The target was a YgjP-like metallopeptidase domain-containing protein, of which the sequence studied may represent a single domain. Its site was largely helical, mixing charged side chains with aromatic and aliphatic ones, and extended onto loops, including the amino terminus.

The target sequence was: MKEITREDVLKICEKWQKELKVNVKRIQIREMKNKWGSYSSNGILTLNKELLKFPLECVEYVVLHELLHKIIPNHGRTFKTLLYAYMPEWEKFHEYLKNK

The starting binder, a nanobody, was: DVQLVESGGGLVQPGGSLRLSCAASGFDISNLPMSWFRQAPGKEREFIGAIRTFGGTTYYAVSEKGRFTISRDNSKNTLYLQMNSLRPEDTAVYYCAALYLTFGYSNPRYYDYWGQGTLVTVSS

Predicted starting complex, target first:
């Protein structure tokens, strides 16, 4: 499998921003220690560049997870219910990334 | 430029088989989920099935129940739809499509790239 591109990632981000009705001020892809992504209070979405080596659905999961926190700040039952509604197989991608 | 070009449509008798091809350019087909849709006259586009990037697994609409098989050949950057036991109600224009936002596999509104379609006519 060929690595996905920065442009593919930006497309994923644009589509989730539209679907979730959230606005990201800036998206950056860089090396990160011990996490796949983060979303700052200043509206900066940061993604680990190692994600480009993974299937698109894994990247999509990380983006959805981070952006969903704009709407639901805690990892409680409501967050997981909404995550499942958008991505029923989210646990599969979560477990795959957890073991890397 | 991303392009998807379907081929392999035509006239076939009931009970027959056809294999449709979707040649992709401008991206690696192993990097995006891809799907087949069809549209009969006067109807909305109907989801047939998809192939994922994660694990390369396939997913099919329940109505197709084992008659259709999706596959791909990464070396030719081509997606396939093998259709068996064809019926007159399978008459439609068949489209391949690709998307980034995968939660809506069955919903054509979420697809980013579409081919122009290939006509399949199943008739005596």
């Amino acid at each position: 499998m060929k690595e996905i591109t920065r442009e593919d990632v930006l497309k994923i981000c644009e589509k989730w921003q539209k679907e979730l009705k959230v606005n990201v001020k800036r998206i950056q892809i860089r090396e990160m220690k011990n996490k796949w992504g983060s979303y700052s209070s200043n509206g900066i979405l940061t993604l680990n560049k190692e994600l480009l080596k993974f299937p698109l659905e894994c990247v999509e999961y990380v983006v959805l997870h981070e952006l969903l926190h704009k709407i639901i700040p805690n990892h409680g039952r409501t967050f997981k219910t909404l995550l499942y509604a958008y991505m029923p197989e989210w646990e599969k991608f979560h477990e795959y990334l957890k073991n890397k | 430029d991303v392009q998807l070009v379907e081929s392999g449509g035509g006239l076939v008798q009931p009970g027959g088989s056809l294999r449709l091809s979707c040649a992709a350019s401008g991206f690696d087909i192993s990097n995006l989920p891809m799907s087949w849709f069809r549209q009969a006259p006067g109807k909305e586009r109907e989801f047939i099935g998809a192939i994922r990037t994660f694990g390369g697994t396939t997913y099919y609409a329940v109505s197709e129940k084992g008659r259709f098989t999706i596959s791909r050949d990464n070396s030719k950057n081509t997606l396939y739809l093998q259709m068996n036991s064809l019926r007159p109600e399978d008459t439609a224009v068949y489209y391949c499509a690709a998307l980034y936002l995968t939660f809506g596999y069955s919903n054509p509104r979420y697809y980013d790239y579409w081919g122009q379609g290939t006509l399949v006519t199943v008739s005596s």

All structures and binding effects described here were computed, not measured. Residues were numbered sequentially along each chain, not by an antibody scheme. Initially, the binder's CDR1 loop lay near the target's amino terminus, CDR2 around target Glu57, and CDR3 across target Lys15, Trp16 and Glu60. Each round edited the best binder so far, the working design, and was judged against it.

The first round changed leucine 101 to glutamine in CDR3. In a word, predicted binding was worse. The leucine had rested against target Lys15 and Trp16, whereas the variant could not be placed on the target with confidence. A polar amide may have been poorly suited to the tryptophan ring and the hydrocarbon stem of the lysine. The starting design was retained.

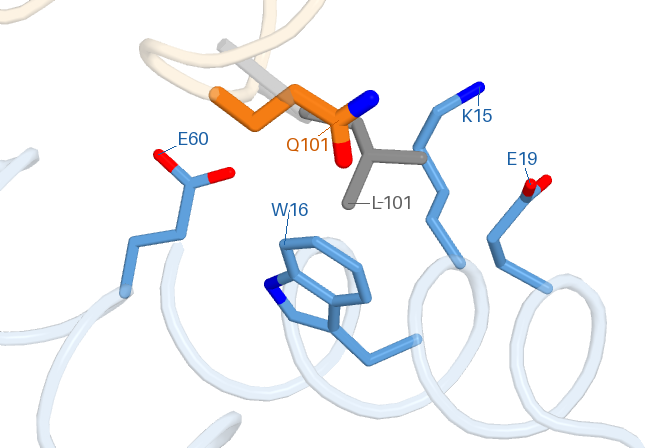
Leucine 101 (gray) to glutamine (orange), overlaid on the earlier pose, with target Lys15, Trp16, Glu19 and Glu60 in blue. Throughout, dashed lines are the polar contacts of just the one model drawn; the discussion ignores those that don't recur across predictions.

The second round combined asparagine 31 to tyrosine, proline 33 to leucine and threonine 102 to leucine. In short, weaker binding was expected, and the edits were dropped. Asn31 had hydrogen-bonded to the backbone of target Lys2, Pro33 had contacted target Leu56, and Thr102 had hydrogen-bonded to target Glu60. No reliable pose emerged. Losing the threonine hydroxyl was one plausible cost, although no edit could be blamed individually.

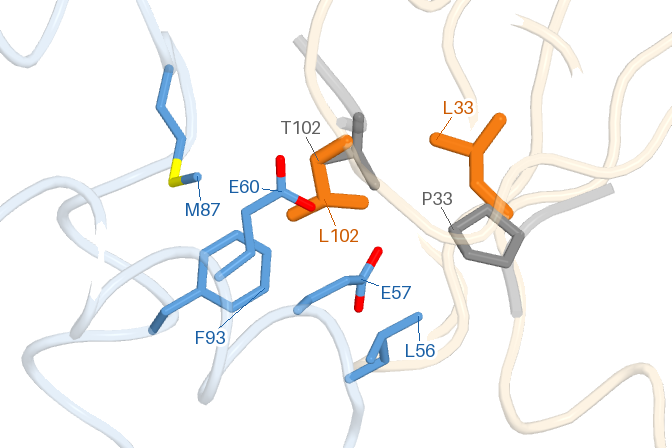
Threonine 102 to leucine and proline 33 to leucine, with target Leu56, Glu57 and Glu60.

The third variant, carrying asparagine 31 to arginine, proline 33 to leucine and arginine 52 to glycine, showed far better predicted binding and became the working design. Arg31 traded the hydrogen bond to target Lys2 for a salt bridge with target Asp8, while lying against Lys2 and Ile4. Leu33 only grazed target Leu56, and Gly52 gave up a salt bridge with target Glu89, merely brushing Glu57.

Nearby, binder Thr53 took over from Leu32 against target Leu56, and the backbone of binder Phe103 gained a hydrogen bond to target Glu60. The new charge pair may have helped, as may the room left by glycine, but their contributions were not separated.

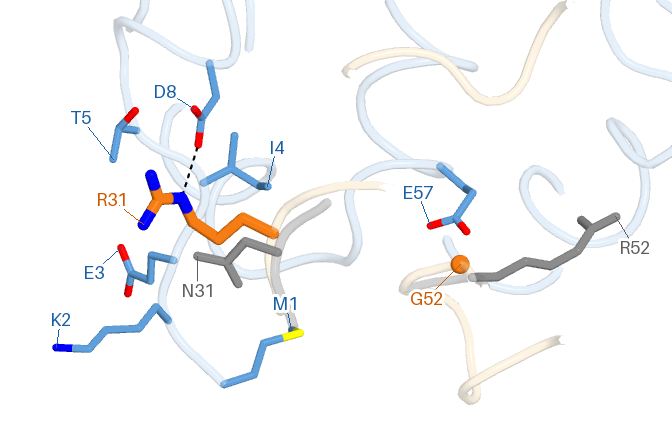
Asparagine 31 to arginine and arginine 52 to glycine, with target Lys2, Ile4, Asp8 and Glu57.

For phenylalanine 103 to serine, in the fourth round, the computed verdict was much weaker binding. The ring had packed against target Trp16, Glu19 and Tyr86, and without it the binder's position became uncertain. A small polar side chain presumably could not cover this largely aromatic patch, and phenylalanine was kept.

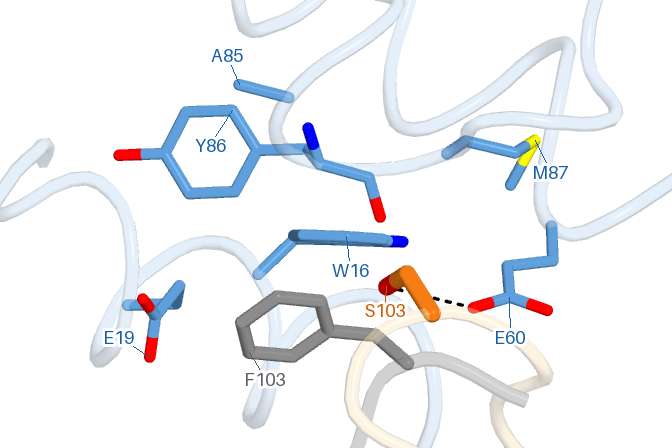
Phenylalanine 103 to serine, with target Trp16, Glu19, Glu60 and Tyr86.

The fifth round changed aspartate 28 to tyrosine in CDR1. Put briefly, binding was predicted to be far worse. The aspartate had lain against target Lys2, and the rejected variant yielded no dependable complex. The cause may have been the added bulk or the loss of a negative charge beside the lysine.

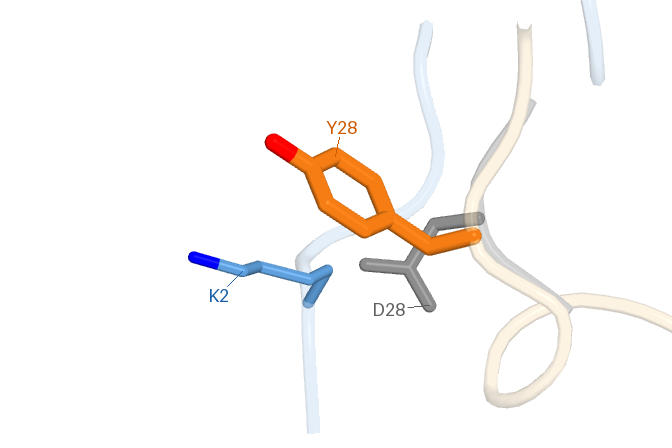
Aspartate 28 to tyrosine, with target Lys2.

The threonine 102 to serine variant of the sixth round showed much poorer modelled binding and was discarded. Thr102 had packed against target Glu57 and Glu60, hydrogen-bonding to the latter through side chain and backbone. Serine preserved the hydroxyl, yet no convincing pose was obtained, suggesting that threonine's methyl group supplied packing or held the hydroxyl in position.

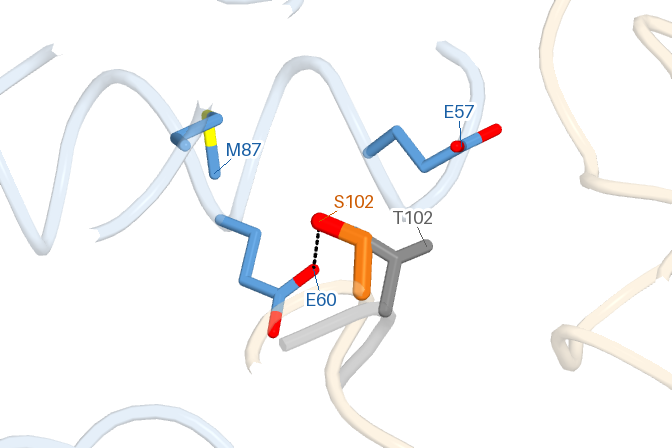
Threonine 102 to serine, with target Glu57, Glu60 and Met87.

The seventh round changed leucine 101 to glycine, and the prediction was, in a word, better. Leucine had packed against target Ile12, Lys15, Trp16 and Glu60, whereas glycine only skimmed the surface. The neighbouring binder Tyr100 gained a backbone hydrogen bond to target Lys15 and contact with target Leu56, although binder Arg31 and Thr53 lost some contacts. Since glutamine had fared poorly here, the benefit probably came from glycine's small size or flexibility letting CDR3 resettle. The edit was carried forward.

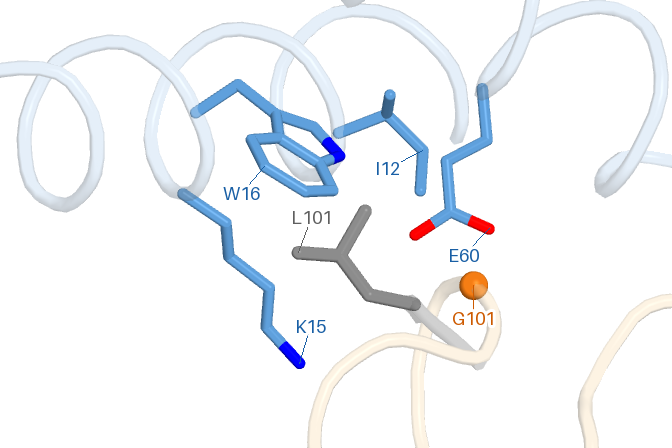
Leucine 101 to glycine, with target Ile12, Lys15, Trp16 and Glu60.

The eighth round combined leucine 32 to lysine, phenylalanine 103 to glycine and tyrosine 110 to arginine. In summary, far weaker binding was expected, and none was kept. Leu32 had lacked a steady partner, Phe103 had covered target Trp16 and Tyr86, and the Tyr110 backbone had hydrogen-bonded to target Lys15. The variant could not be positioned reliably. Loss of the ring was a likely contributor, given the fourth round, but was not isolated here.

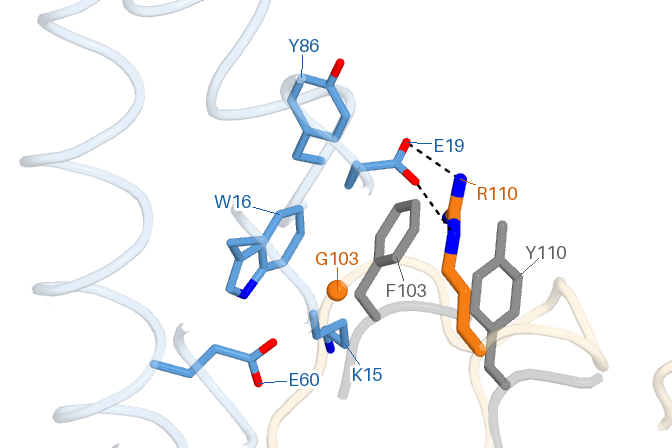
Phenylalanine 103 to glycine and tyrosine 110 to arginine, with target Lys15, Trp16, Glu19 and Tyr86.

In the ninth round, the tyrosine 100 to aspartate variant showed far poorer predicted binding. Tyrosine had spanned target Asp8, Lys11, Lys15 and Leu56, and its replacement left no trustworthy pose. Despite the nearby lysines, a short carboxylate probably sacrificed too much packing and may have been repelled by Asp8. Tyrosine remained.

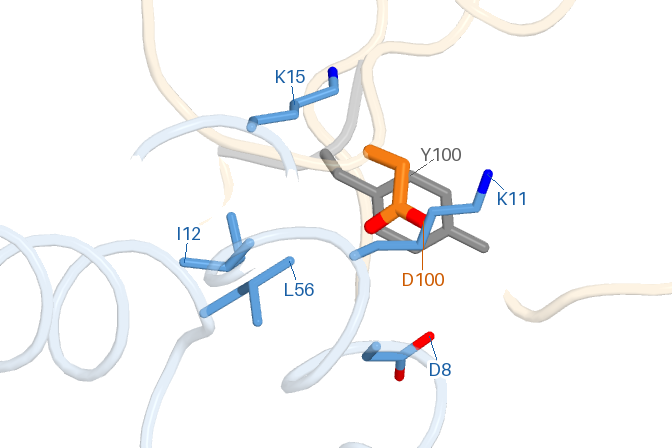
Tyrosine 100 to aspartate, overlaid on the earlier pose, with target Asp8, Lys11, Lys15 and Leu56.

The tenth round changed phenylalanine 54 to tyrosine in CDR2, and the computed verdict was far worse. Phenylalanine had nestled among target Pro55, Glu57, Cys58, Lys92, Phe93 and Tyr96. Tyrosine kept the backbone hydrogen bond to Glu57 but stopped packing against Glu57 and Cys58, and binder Tyr59 lost its hydrogen bond to target Glu89. The pocket apparently accommodated the extra hydroxyl poorly, and the edit was rejected.

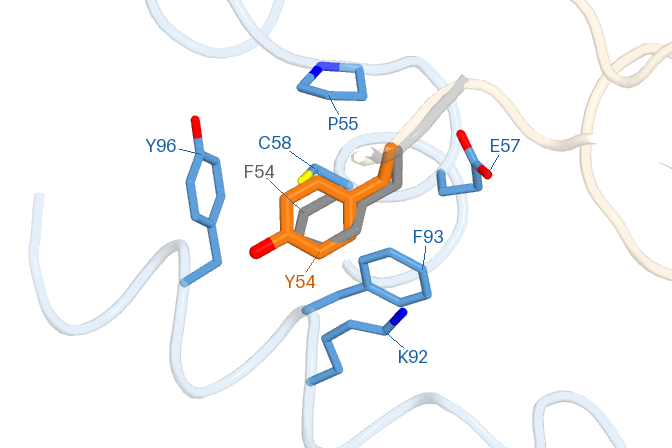
Phenylalanine 54 to tyrosine, with target Pro55, Glu57, Cys58, Lys92, Phe93 and Tyr96.

For tyrosine 59 to lysine, in the eleventh round, the short answer was little predicted change. A hydrogen bond and packing with target Glu89 gave way to a salt bridge with the same residue. These ways of engaging the carboxylate seemed roughly equivalent, and the working design kept tyrosine.

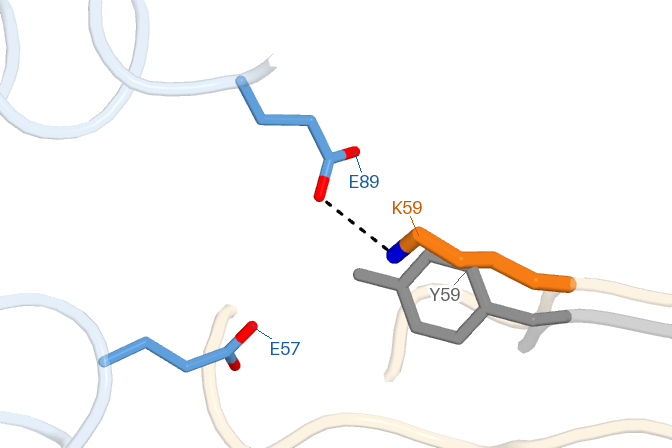
Tyrosine 59 to lysine, with target Glu57 and Glu89.

The twelfth variant, leucine 99 to serine in CDR3, showed much weaker modelled binding and was set aside. Leucine had scarcely reached target Lys15, whereas serine hydrogen-bonded to it. However, binder Tyr100 lost its backbone bond to that lysine, Thr57 its bond to target Lys92, and Tyr59 its packing against target Glu89. Leucine may therefore have mattered chiefly by supporting the loop's shape.

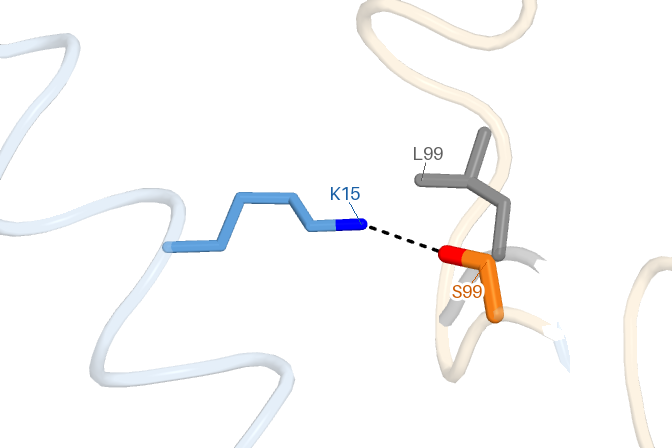
Leucine 99 to serine, with target Lys15.

The thirteenth round combined aspartate 28 to serine, isoleucine 29 to valine and leucine 99 to alanine. Summed up, the prediction was far worse, and the edits were dropped. Position 28 lost its faint contact with target Lys2, position 29 still had no steady partner, and Ala99 only brushed target Lys15 and Leu56. Binder Tyr59 and Tyr100 lost packing against target Glu89 and Leu56, respectively. The edited residues' own contacts did not explain so large a decline.

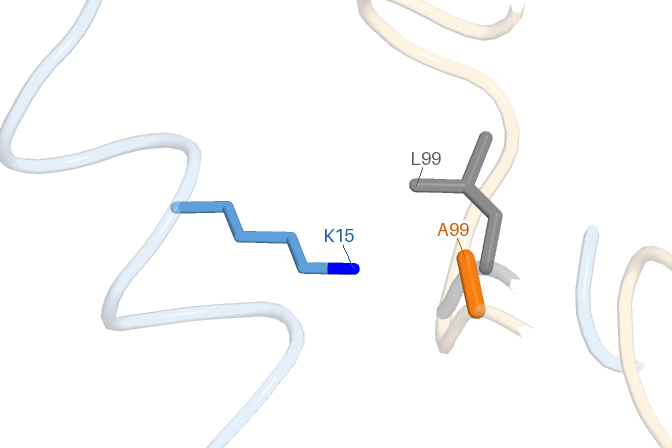
Leucine 99 to alanine, with target Lys15.

The fourteenth round changed tyrosine 105 to arginine in CDR3. In short, stronger binding was expected, and the edit entered the working design. By this stage the tyrosine had no persistent target contact, whereas arginine formed a salt bridge with target Glu89. Binder Phe103 also gained packing and a backbone hydrogen bond with target Lys15, although binder Tyr59, Thr102 and Tyr110 lost hydrogen bonds. A long, positive side chain appeared well matched to this acidic part of the site.

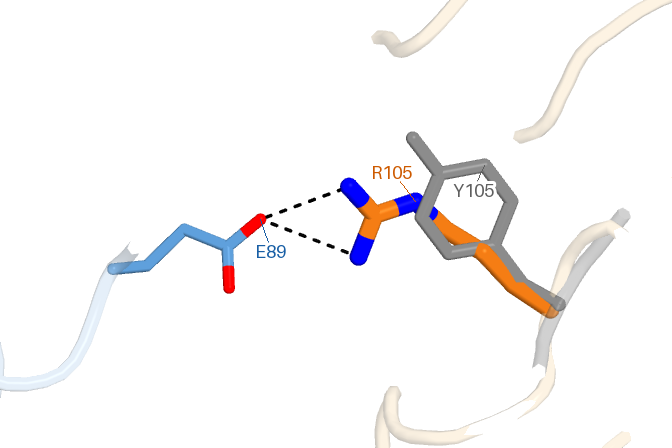
Tyrosine 105 to arginine, with target Glu89.

The fifteenth variant, with arginine 31 to tyrosine, phenylalanine 54 to serine and tyrosine 110 to lysine, showed far poorer predicted binding and was not kept. Tyr31 lay along target Met1 to Ile4, hydrogen-bonding to the backbone there, but the salt bridge with target Asp8 was gone. Ser54 touched only target Phe93, and Lys110 exchanged contacts with target Glu19 for a backbone bond to target Lys15. Vacating the pocket around position 54 was plausibly costly, though the other edits may have contributed.

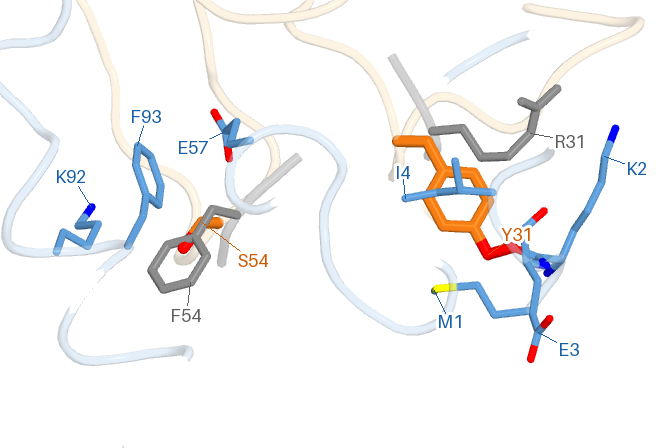
Arginine 31 to tyrosine and phenylalanine 54 to serine, with target Met1 to Ile4, Glu57 and Phe93.

The sixteenth round combined threonine 53 to tyrosine, phenylalanine 54 to valine and tyrosine 59 to glutamate. The computed verdict was much worse, and the working design stood. Tyr53 reached target Met1 and Pro55 but lost the threonine side chain's hydrogen bonds to target Glu57. Val54 no longer met target Cys58 or Lys92, and Glu59 made no lasting contact, perhaps repelled by target Glu57 and Glu89. Any of these losses could have mattered.

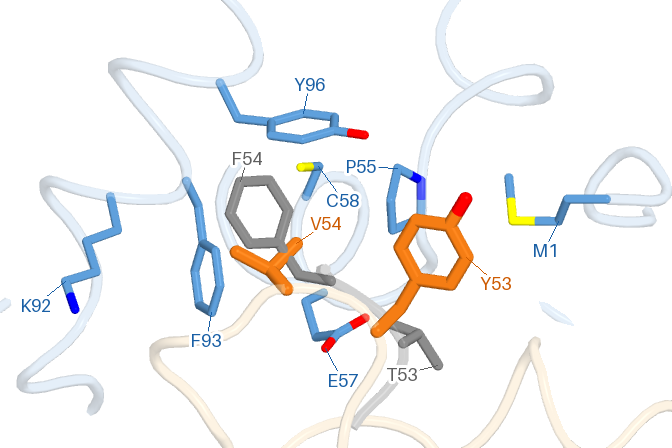
Phenylalanine 54 to valine and threonine 53 to tyrosine, with target Met1, Pro55, Glu57 and Phe93.

The seventeenth round changed aspartate 28 to glutamate. Put briefly, binding was predicted to stay about the same. The longer side chain turned a glancing contact with target Lys2 into packing and a salt bridge. A charge pair at a presumably mobile, solvated chain end may have been worth little, and aspartate was retained.

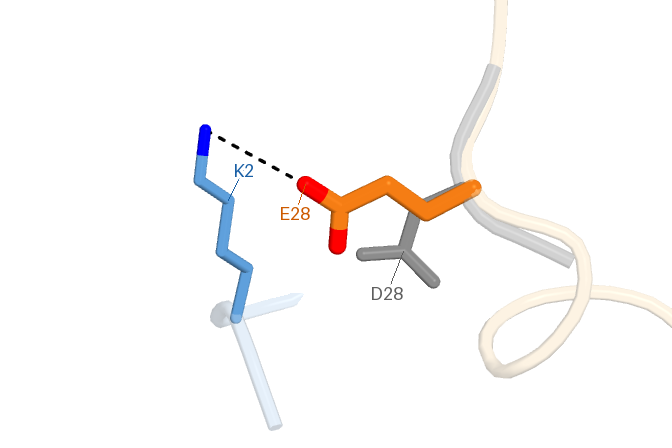
Aspartate 28 to glutamate, with target Lys2.

The eighteenth variant, carrying tyrosine 59 to arginine, leucine 99 to phenylalanine and phenylalanine 103 to serine, showed far weaker computed binding and was discarded. Tyr59 had engaged target Glu57 and Glu89, Leu99 had grazed target Lys15, and Phe103 had covered target Lys15, Trp16, Glu19 and Tyr86. No bound arrangement could be assigned confidently. Ser103 alone had been very damaging earlier and may have sufficed here.

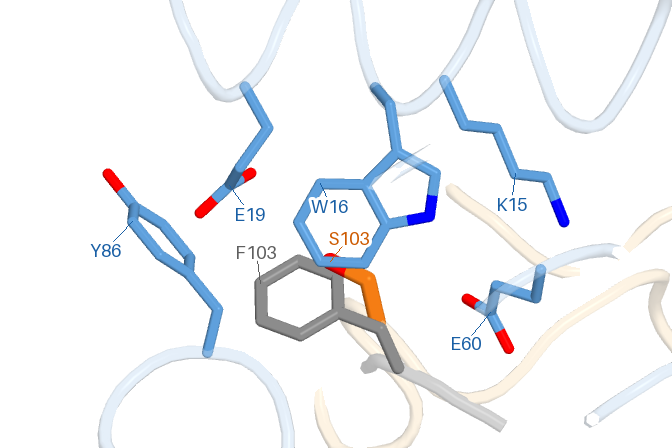
Phenylalanine 103 to serine, with target Lys15, Trp16, Glu19 and Tyr86.

The nineteenth round changed threonine 53 to serine, and the predicted effect was, in a word, neutral. Serine still hydrogen-bonded to target Glu57 through its hydroxyl and backbone, losing only the bond to that residue's backbone. The methyl group thus seemed dispensable here, unlike at binder position 102. Threonine stayed in place.

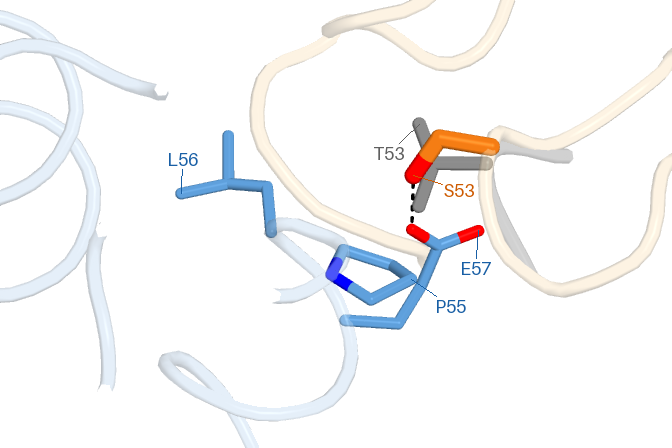
Threonine 53 to serine, with target Pro55, Leu56 and Glu57.

The best design overall was that of the fourteenth round, combining asparagine 31 to arginine, proline 33 to leucine, arginine 52 to glycine, leucine 101 to glycine and tyrosine 105 to arginine. Its interface was modelled with confidence, and its predicted binding was far better than that of the start.

Its sequence was: DVQLVESGGGLVQPGGSLRLSCAASGFDISRLLMSWFRQAPGKEREFIGAIGTFGGTTYYAVSEKGRFTISRDNSKNTLYLQMNSLRPEDTAVYYCAALYGTFGRSNPRYYDYWGQGTLVTVSS

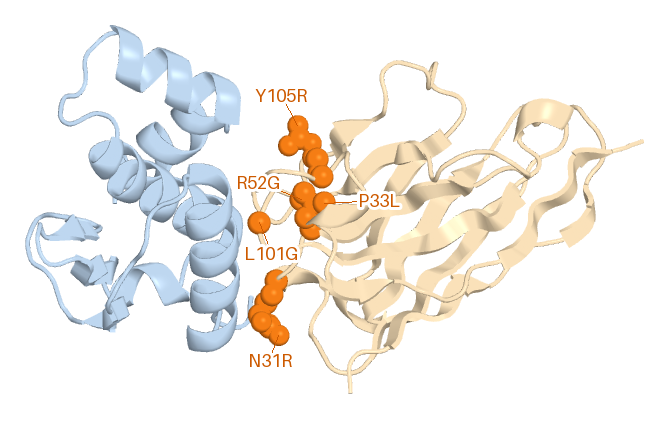
The final complex, with the target pale blue, the binder pale orange and side chains differing from the start as orange spheres.

Taken together, the predictions favored a binder anchored by aromatic side chains: Phe54 in the pocket bounded by target Pro55, Cys58, Phe93 and Tyr96, Tyr100 across target Asp8, Lys11 and Leu56, and Phe103 against target Trp16 and Tyr86. Around target Glu57 and Glu60 they favored small hydroxyl-bearing residues, threonine or serine at binder position 53 and specifically threonine at 102. Arginine suited position 105, facing target Glu89, and glycine suited position 101. Arg31, facing target Asp8, was supported only as a set with Leu33 and Gly52.

The predictions tolerated lysine at binder position 59 and either acidic residue at 28, but disfavored shrinking the aromatic anchors, adding a hydroxyl to Phe54, shortening Leu99, or placing tyrosine at 28 or glutamine at 101. A new hydrogen bond or salt bridge did not by itself ensure better predicted binding, particularly when contacts elsewhere were lost.